# Minibinder mutations at the surface of a hemerythrin-like protein

A tyrosine lies on one of the target's helices, between a nonpolar patch of phenylalanine and leucine and a stretch rich in aspartate and glutamate. The target is a hemerythrin-like metal-binding domain-containing protein from an unclassified Clostridium, and its partner is a helical minibinder of 94 residues. All structures and outcomes here come from computation, not from measurements of binding.

Target sequence: MNKIEWNENLSIGNYAIDEQHKELINLINDVVEVLKQKEYTFSNLLNVVYRLDEYVENHLIYEEILMDKVFYPGKAEHVRQHDVARKKIDEINVFEEESFEERFLMDTLVWLVNWLVNHIMNTDKLLEQYL

Starting binder sequence: SEEVARQAAEILGETKRLYKRAYEIAYQFAENKEARRLYKTFRMVVIAIRKAARLARRGGPPEEKLREARELVEEARELLREMEELERELLRAQ

This is the structural model for those sequences.
């Protein structure tokens, strides 16, 4: 998977969203780096999961509040996509070290990174006309 | 309504604070093999706060859902107090 670098084509013309997307891109790149490592500790995994969960959820909530403010007609479908991501995040938040399957976690994180990239590039871009 | 929206935002803020505190405790003992009960309790906190956050999310949920979300926040607080008690036990065992 290729790194994502910020560029003006990713901008949706909203400063707060654009700053959040830049931060999310940085987080995505950090997660990809962790996924490339062969050995990691439970501490490193817990840290990555916490950062991903907190930041992604805060970003999704911000978007949902904004979609309400502007009466975004695509809100229902956009929120359905957010709920798919929330379910995936829930799968990686609930694990015990001894019952943990490294392959499952890595596959889930890869899925989520790909989802985030597509969401930023395509779904969030549709908001631009309403901002 | 504006009051419902304000209460929802308050609940979301509290779930965020509870998660951060629970995470900090769990991270402190992440490499401690005797911390199994701590991690189990941490998992329960995360489940409760996620359920509460989902109920509060959607920009002004019905008052019944806000009440249910508050109950989950209180459950998470009780579980966090259990985590804090386990934290003290683990520190004394050092």
């Amino acid at each position: 998977m290729n790194k994502i670098e910020w560029n003006e084509n990713l901008s949706i013309g909203n400063y707060a969203i654009d700053e959040q997307h830049k931060e999310l891109i940085n987080l995505i790149n950090d997660v990809v780096e962790v996924l490339k490592q062969k050995e990691y500790t439970f501490s490193n995994l817990l840290n990555v999961v916490y950062r991903l969960d907190e930041y992604v959820e805060n970003h999704l909530i911000y978007e949902e509040i904004l979609m309400d403010k502007v009466f975004y007609p695509g809100k229902a479908e956009h929120v359905r996509q957010h709920d798919v991501a929330r379910k995936k995040i829930d799968e990686i938040n609930v694990f015990e070290e001894e019952s943990f399957e490294e392959r499952f976690l890595m596959d889930t994180l890869v899925w989520l990174v790909n989802w985030l990239v597509n969401h930023i590039m395509n779904t969030d871009k549709l908001l631009e006309q309403y901002l | 309504s504006e009051e419902v929206a304000r209460q929802a935002a308050e609940i979301l803020g509290e779930t965020k604070r509870l998660y951060k505190r629970a995470y900090e405790i769990a991270y402190q003992f992440a490499e401690n093999k005797e911390a199994r009960r701590l991690y189990k309790t941490f998992r329960m906190v995360v489940i409760a706060i996620r359920k509460a956050a989902r109920l509060a999310r959607r920009g002004g949920p019905p008052e019944e859902k806000l009440r249910e979300a508050r109950e989950l926040v209180e459950e998470a607080r009780e579980l966090l107090r259990e985590m804090e008690e386990l934290e003290r036990e683990l520190l004394r065992a050092q």

Each design mutates the best design so far, initially the starting binder. Mutations always refer to binder residues.

## The binder loop and its flanking helices

The first design combines K16Y in helix 1, E31N in the loop and R43K in helix 2, and ranks far lower. Binder E31 originally hydrogen-bonds to the side chain and backbone of target S43, while binder K16 and R43 only graze the target. The shorter asparagine may not reach that serine, but the variant has no reliable modelled pose, and no mutation can be singled out.

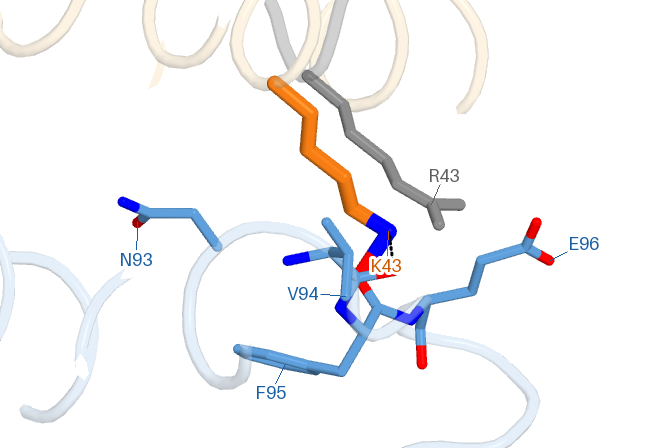
R43K near target N93, V94, F95 and E96, with the old side chain gray, the new one orange and target residues blue. Each close-up shows one of several predicted models, with close polar atoms joined by dashes; the discussion ignores those that don't recur across predictions.

A30S, in the loop, is predicted to impair binding severely. The alanine rests against target F42 and S43, whereas the serine meets target T41. Binder E31 also loses its hydrogen bond to the target S43 backbone, and binder R57 its salt bridge with target E57. A hydroxyl may be poorly suited to this close contact with an aromatic ring.

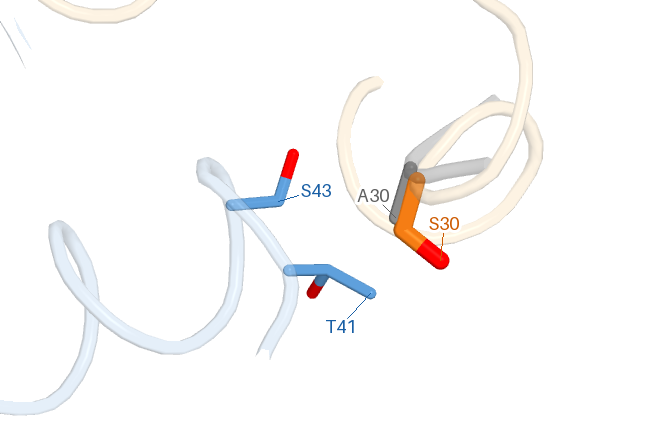
A30S beside target T41 and S43, with the old binder overlaid on the new pose.

With Y27S, late in helix 1, predicted affinity decreases sharply. The tyrosine lies against target S43, and the serine variant cannot be placed with confidence. A side chain so small probably cannot replace the ring's packing surface.

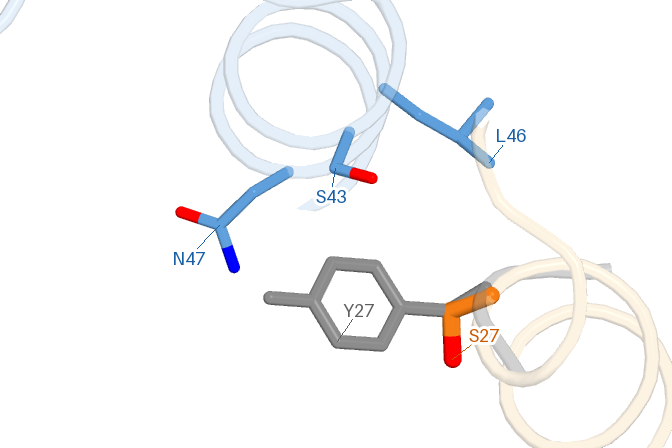
Y27S overlaid on the earlier pose, near target S43, L46 and N47.

R54Y, in helix 2, leaves the ranking essentially unchanged and is not kept. The arginine's salt bridge with target D90 disappears, and the tyrosine finds no stable partner. Binder R43 gains a salt bridge with target E96, which may offset the loss.

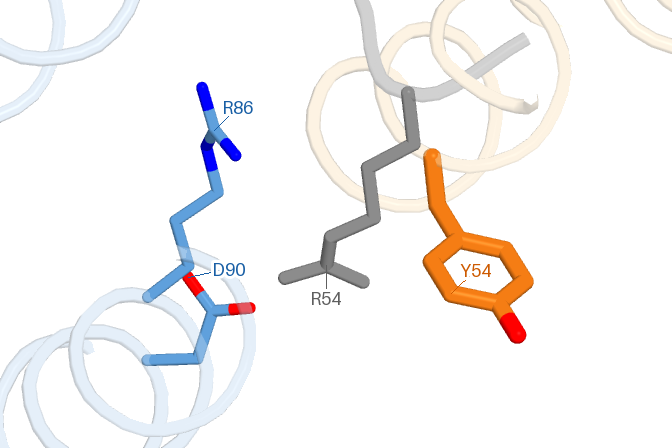
R54Y with target R86 and D90.

Together, K16Y, K20A and Y39M give a much poorer predicted binder. Binder Y39, in helix 2, originally packs against target F42, while the helix 1 lysines make only glancing contact. Losing the aromatic pairing is a plausible cost, but the combined mutations and an uncertain pose leave the cause open.

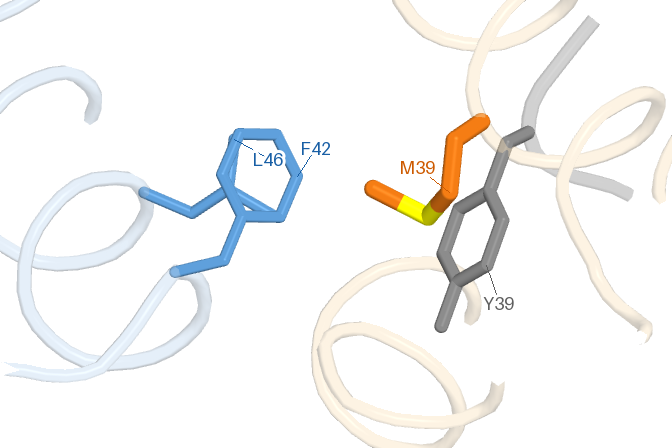
Y39M with target F42 and L46.

## The helix bearing target Y50 and the surrounding rim

Y19K, in helix 1, ranks lower. The tyrosine packs against target Y50 and D53 and hydrogen-bonds to the latter, whereas the lysine forms salt bridges with target D53 and E54. Elsewhere, binder Y23 loses contact with target N47. The new charge pairing apparently does not repay the lost packing and hydrogen bonds.

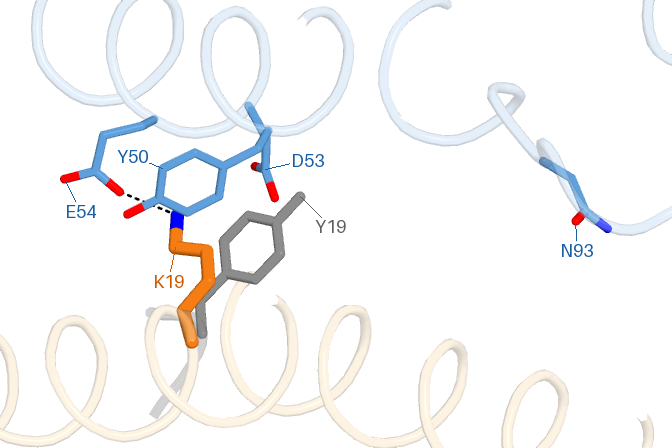
Y19K among target Y50, D53, E54 and N93.

For K20R with Y23W, both in helix 1, the predicted effect is strongly negative. Binder Y23 originally lies across target L46, N47 and Y50 and hydrogen-bonds to N47, while binder K20 just brushes target Y50. Tryptophan may be too bulky here, although no dependable pose emerges and the arginine could contribute.

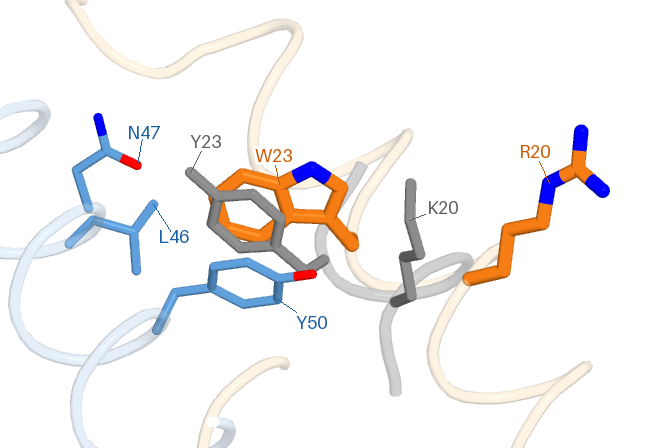
Y23W and K20R beside target L46, N47 and Y50.

Pairing L12F in helix 1 with E31Q in the loop has a neutral predicted effect, and neither is retained. The phenylalanine reaches target I61, where the leucine has no steady contact. The glutamine still hydrogen-bonds to target S43, though no longer to its backbone, and binder R57 loses its salt bridge with target E57. Gains and losses may cancel.

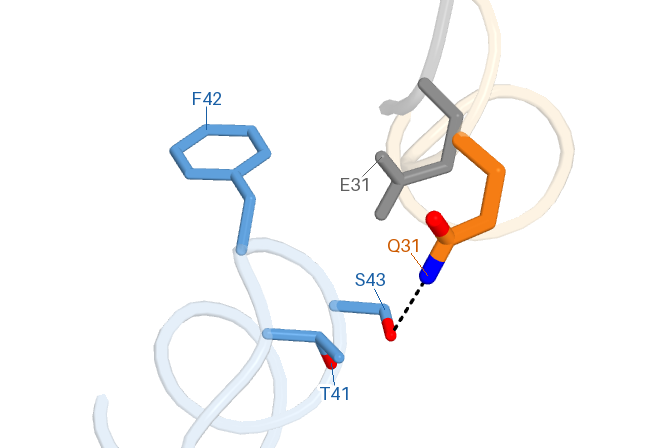
E31Q with target T41, F42 and S43.

Y23F with R43M ranks far lower. Phenylalanine lacks the hydroxyl available for hydrogen bonding to target N47, and methionine removes a positive charge at the fringe of target V94, F95 and E96. Either loss could matter, and the modelled complex is too uncertain to distinguish them.

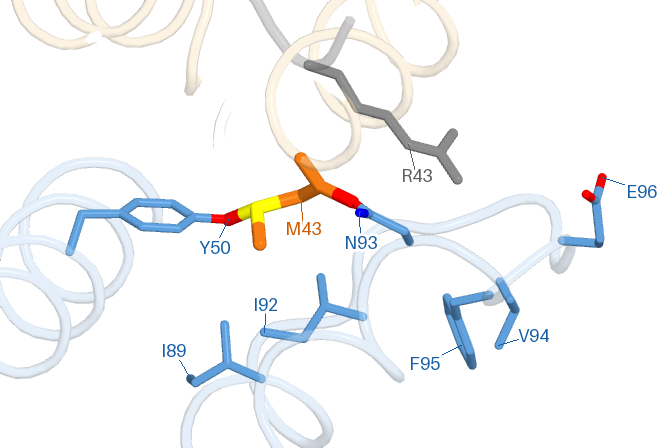
R43M near target Y50, I89 and the segment from I92 to E96.

Combining Y23F with A26V is also predicted to impair binding greatly. Binder A26, in helix 1, only skims target L46, so a branched valine might crowd the site, but again no trustworthy pose results. Y23F is common to this design and the previous one, yet neither isolates it. The starting binder remains the best design so far.

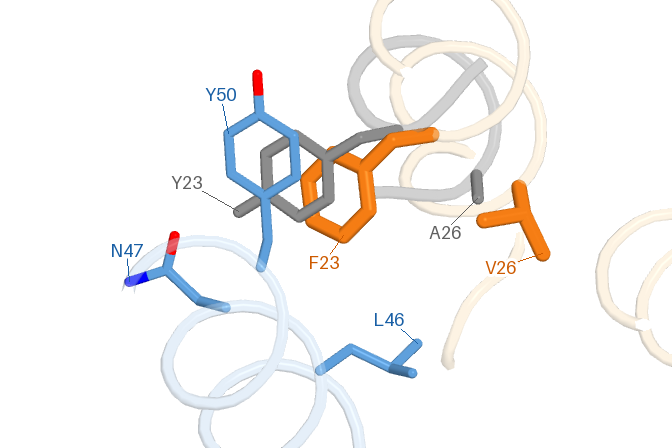
Y23F and A26V with target L46, N47 and Y50.

With Y19D, predicted affinity increases, making this the best design so far. The aspartate gives up the tyrosine's contacts with target D53, but still packs against target Y50 and now hydrogen-bonds to it, despite the nearby negative charge of target E54. The binder shifts, bringing its Y39 against target F95, its F42 against target Y50 and its I47 against target D90. This repositioning may outweigh the repulsion and the packing lost at target N47, N93 and V94.

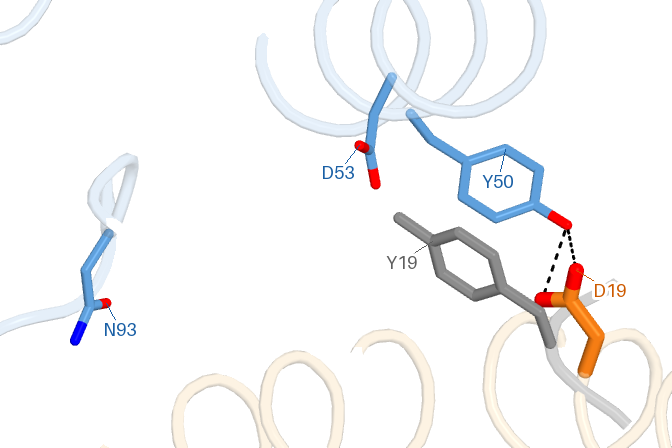
Y19D with target Y50, D53 and N93.

Adding Y23S and R57G to the Y19D design yields a far poorer predicted binder. Binder Y23 contacts target N47 and Y50, and binder R57, in helix 2, leans on target I61; neither replacement holds a steady contact. The pose moves, and binder D19 separates from target Y50. Lost side-chain surface is a likely cause, and glycine may also loosen the helix.

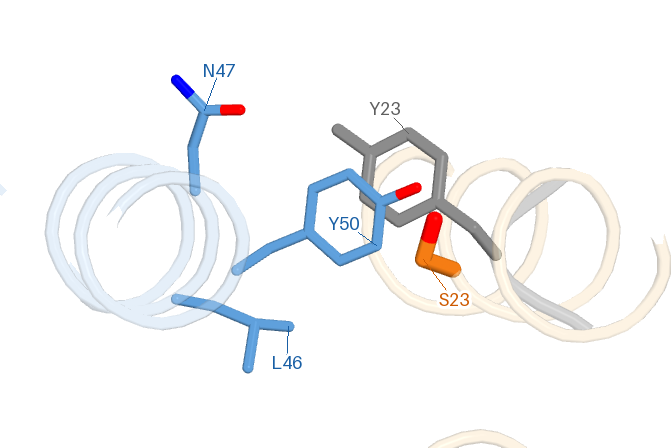
Y23S with target L46, N47 and Y50.

R36A, early in helix 2, has a large negative predicted effect. In the Y19D design the arginine packs against target E96, whereas the alanine has no lasting contact. That local loss alone does not readily explain the size of the drop.

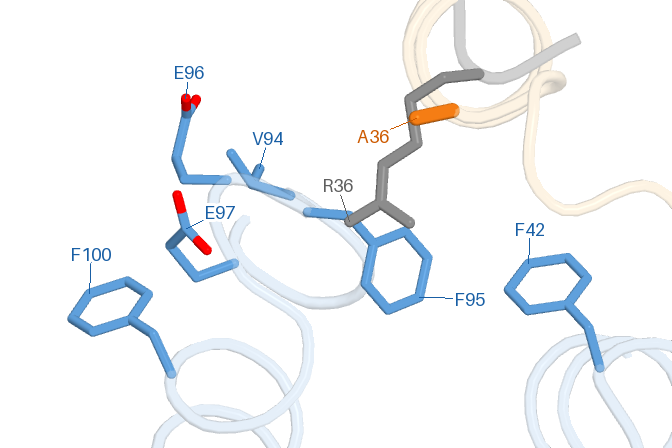
R36A near target F42, V94, F95, E96, E97 and F100.

Y23F and R36A together rank higher than the Y19D design, and both are carried forward. Binder F23 gives up the hydrogen bond to target N47 and packs across target L46, N47 and Y50. Binder A36 lightly touches target F42, replacing the arginine's contact with target E96. The pose shifts, with binder Y27 meeting target N47 and binder Y39 meeting target L46, while binder D19 loses its hydrogen bond and sits near the like-charged target D53. Since R36A alone ranks far lower, as do the earlier Y23F combinations, the benefit seems to depend on the surrounding sequence and pose.

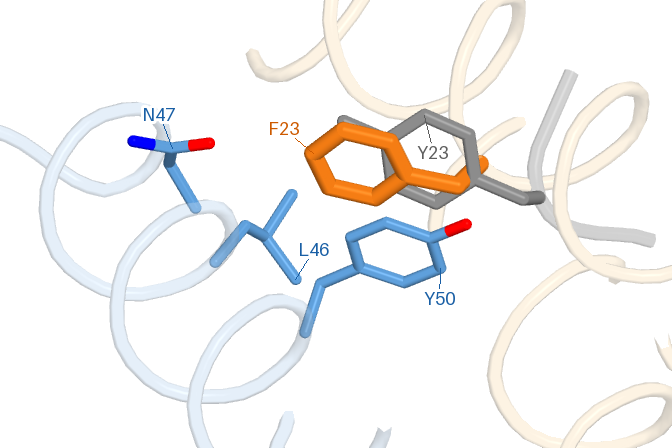
Y23F with target L46, N47 and Y50.

## Target D53, E54 and the neighbouring loop

The combination of D19H, F42I and K65D is predicted to improve binding and becomes the best design so far. Where the aspartate faces a like charge, binder H19 packs against target Y50, D53 and E54 and hydrogen-bonds to E54. Binder positions 42, in helix 2, and 65, in helix 3, have no steady target contact before or after. A polar ring plausibly relieves repulsion while restoring packing, but indirect effects of the other mutations cannot be excluded.

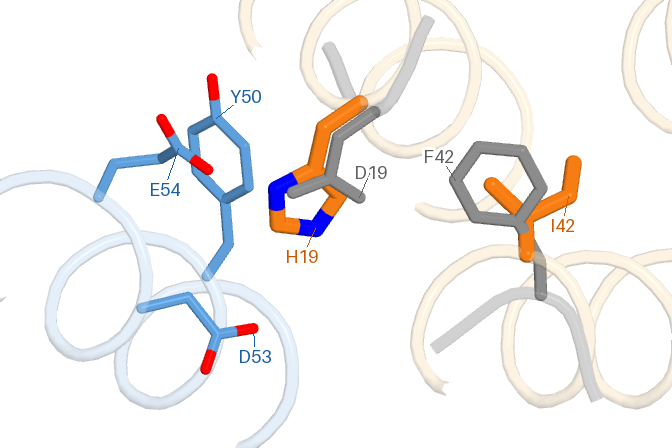
D19H and F42I with target Y50, D53 and E54.

When K20R and R43L are added, predicted affinity decreases, and both are dropped. Binder position 20 packs against target Y50 with either side chain. Binder R43 by now forms a salt bridge with target D53 and hydrogen-bonds to the backbone of target I89 and I92, whereas leucine only rests against target N93. Losing those polar contacts is the likelier cause, although R43L is not tested alone.

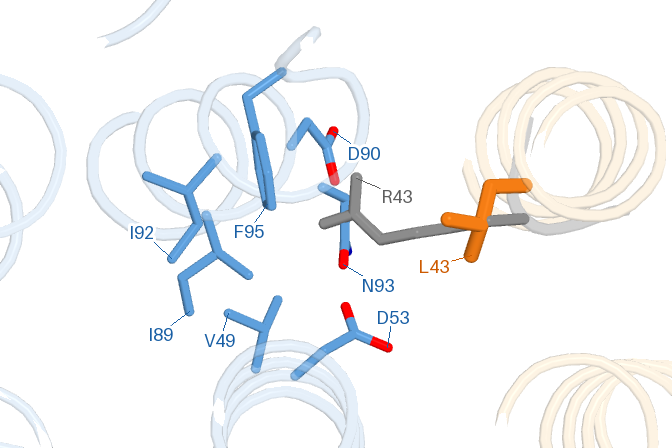
R43L among target V49, D53, I89, D90, I92, N93 and F95.

## The whole interface

The best design overall carries Y19H, Y23F, R36A, F42I and K65D relative to the start. It ranks far higher than the starting binder, and its interface is predicted with confidence.

Final binder sequence: SEEVARQAAEILGETKRLHKRAFEIAYQFAENKEAARLYKTIRMVVIAIRKAARLARRGGPPEEDLREARELVEEARELLREMEELERELLRAQ

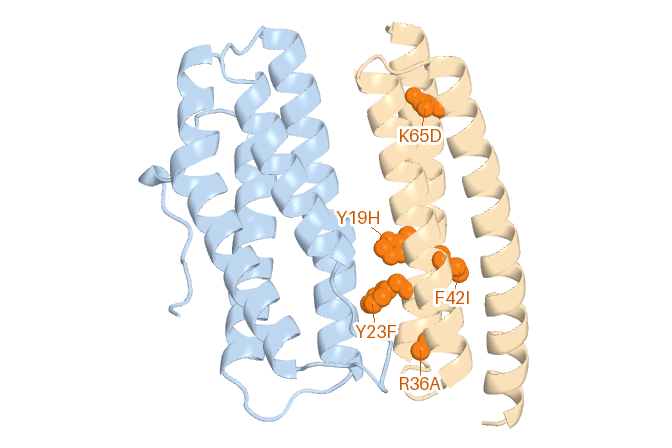
The final complex, with the target pale blue, the binder pale orange and side chains that differ from the start as orange spheres.

The predictions favor rings over the target's nonpolar patch and tyrosine: binder F23 across target L46, N47 and Y50, binder Y27 on target S43, and binder Y39 on target L46 and F95. At binder position 19, they favor a side chain that both packs against target Y50 and hydrogen-bonds locally, as histidine does. Small alanines at binder positions 30 and 36 fit against target F42, although A36 is favored only alongside F23.

The acidic surface is met by arginines. Binder R43 pairs with target D53 and nearby backbone, while binder R50, R54, R57 and R58 cover target E54, E57, E64, D68 and D83, though binder R54 is replaceable in the starting pose. The predictions disfavor serine at binder positions 27 and 30 and lysine at 19. Less certainly, because the evidence comes from combined mutations, they also disfavor serine or tryptophan at binder position 23 and replacement of binder R43.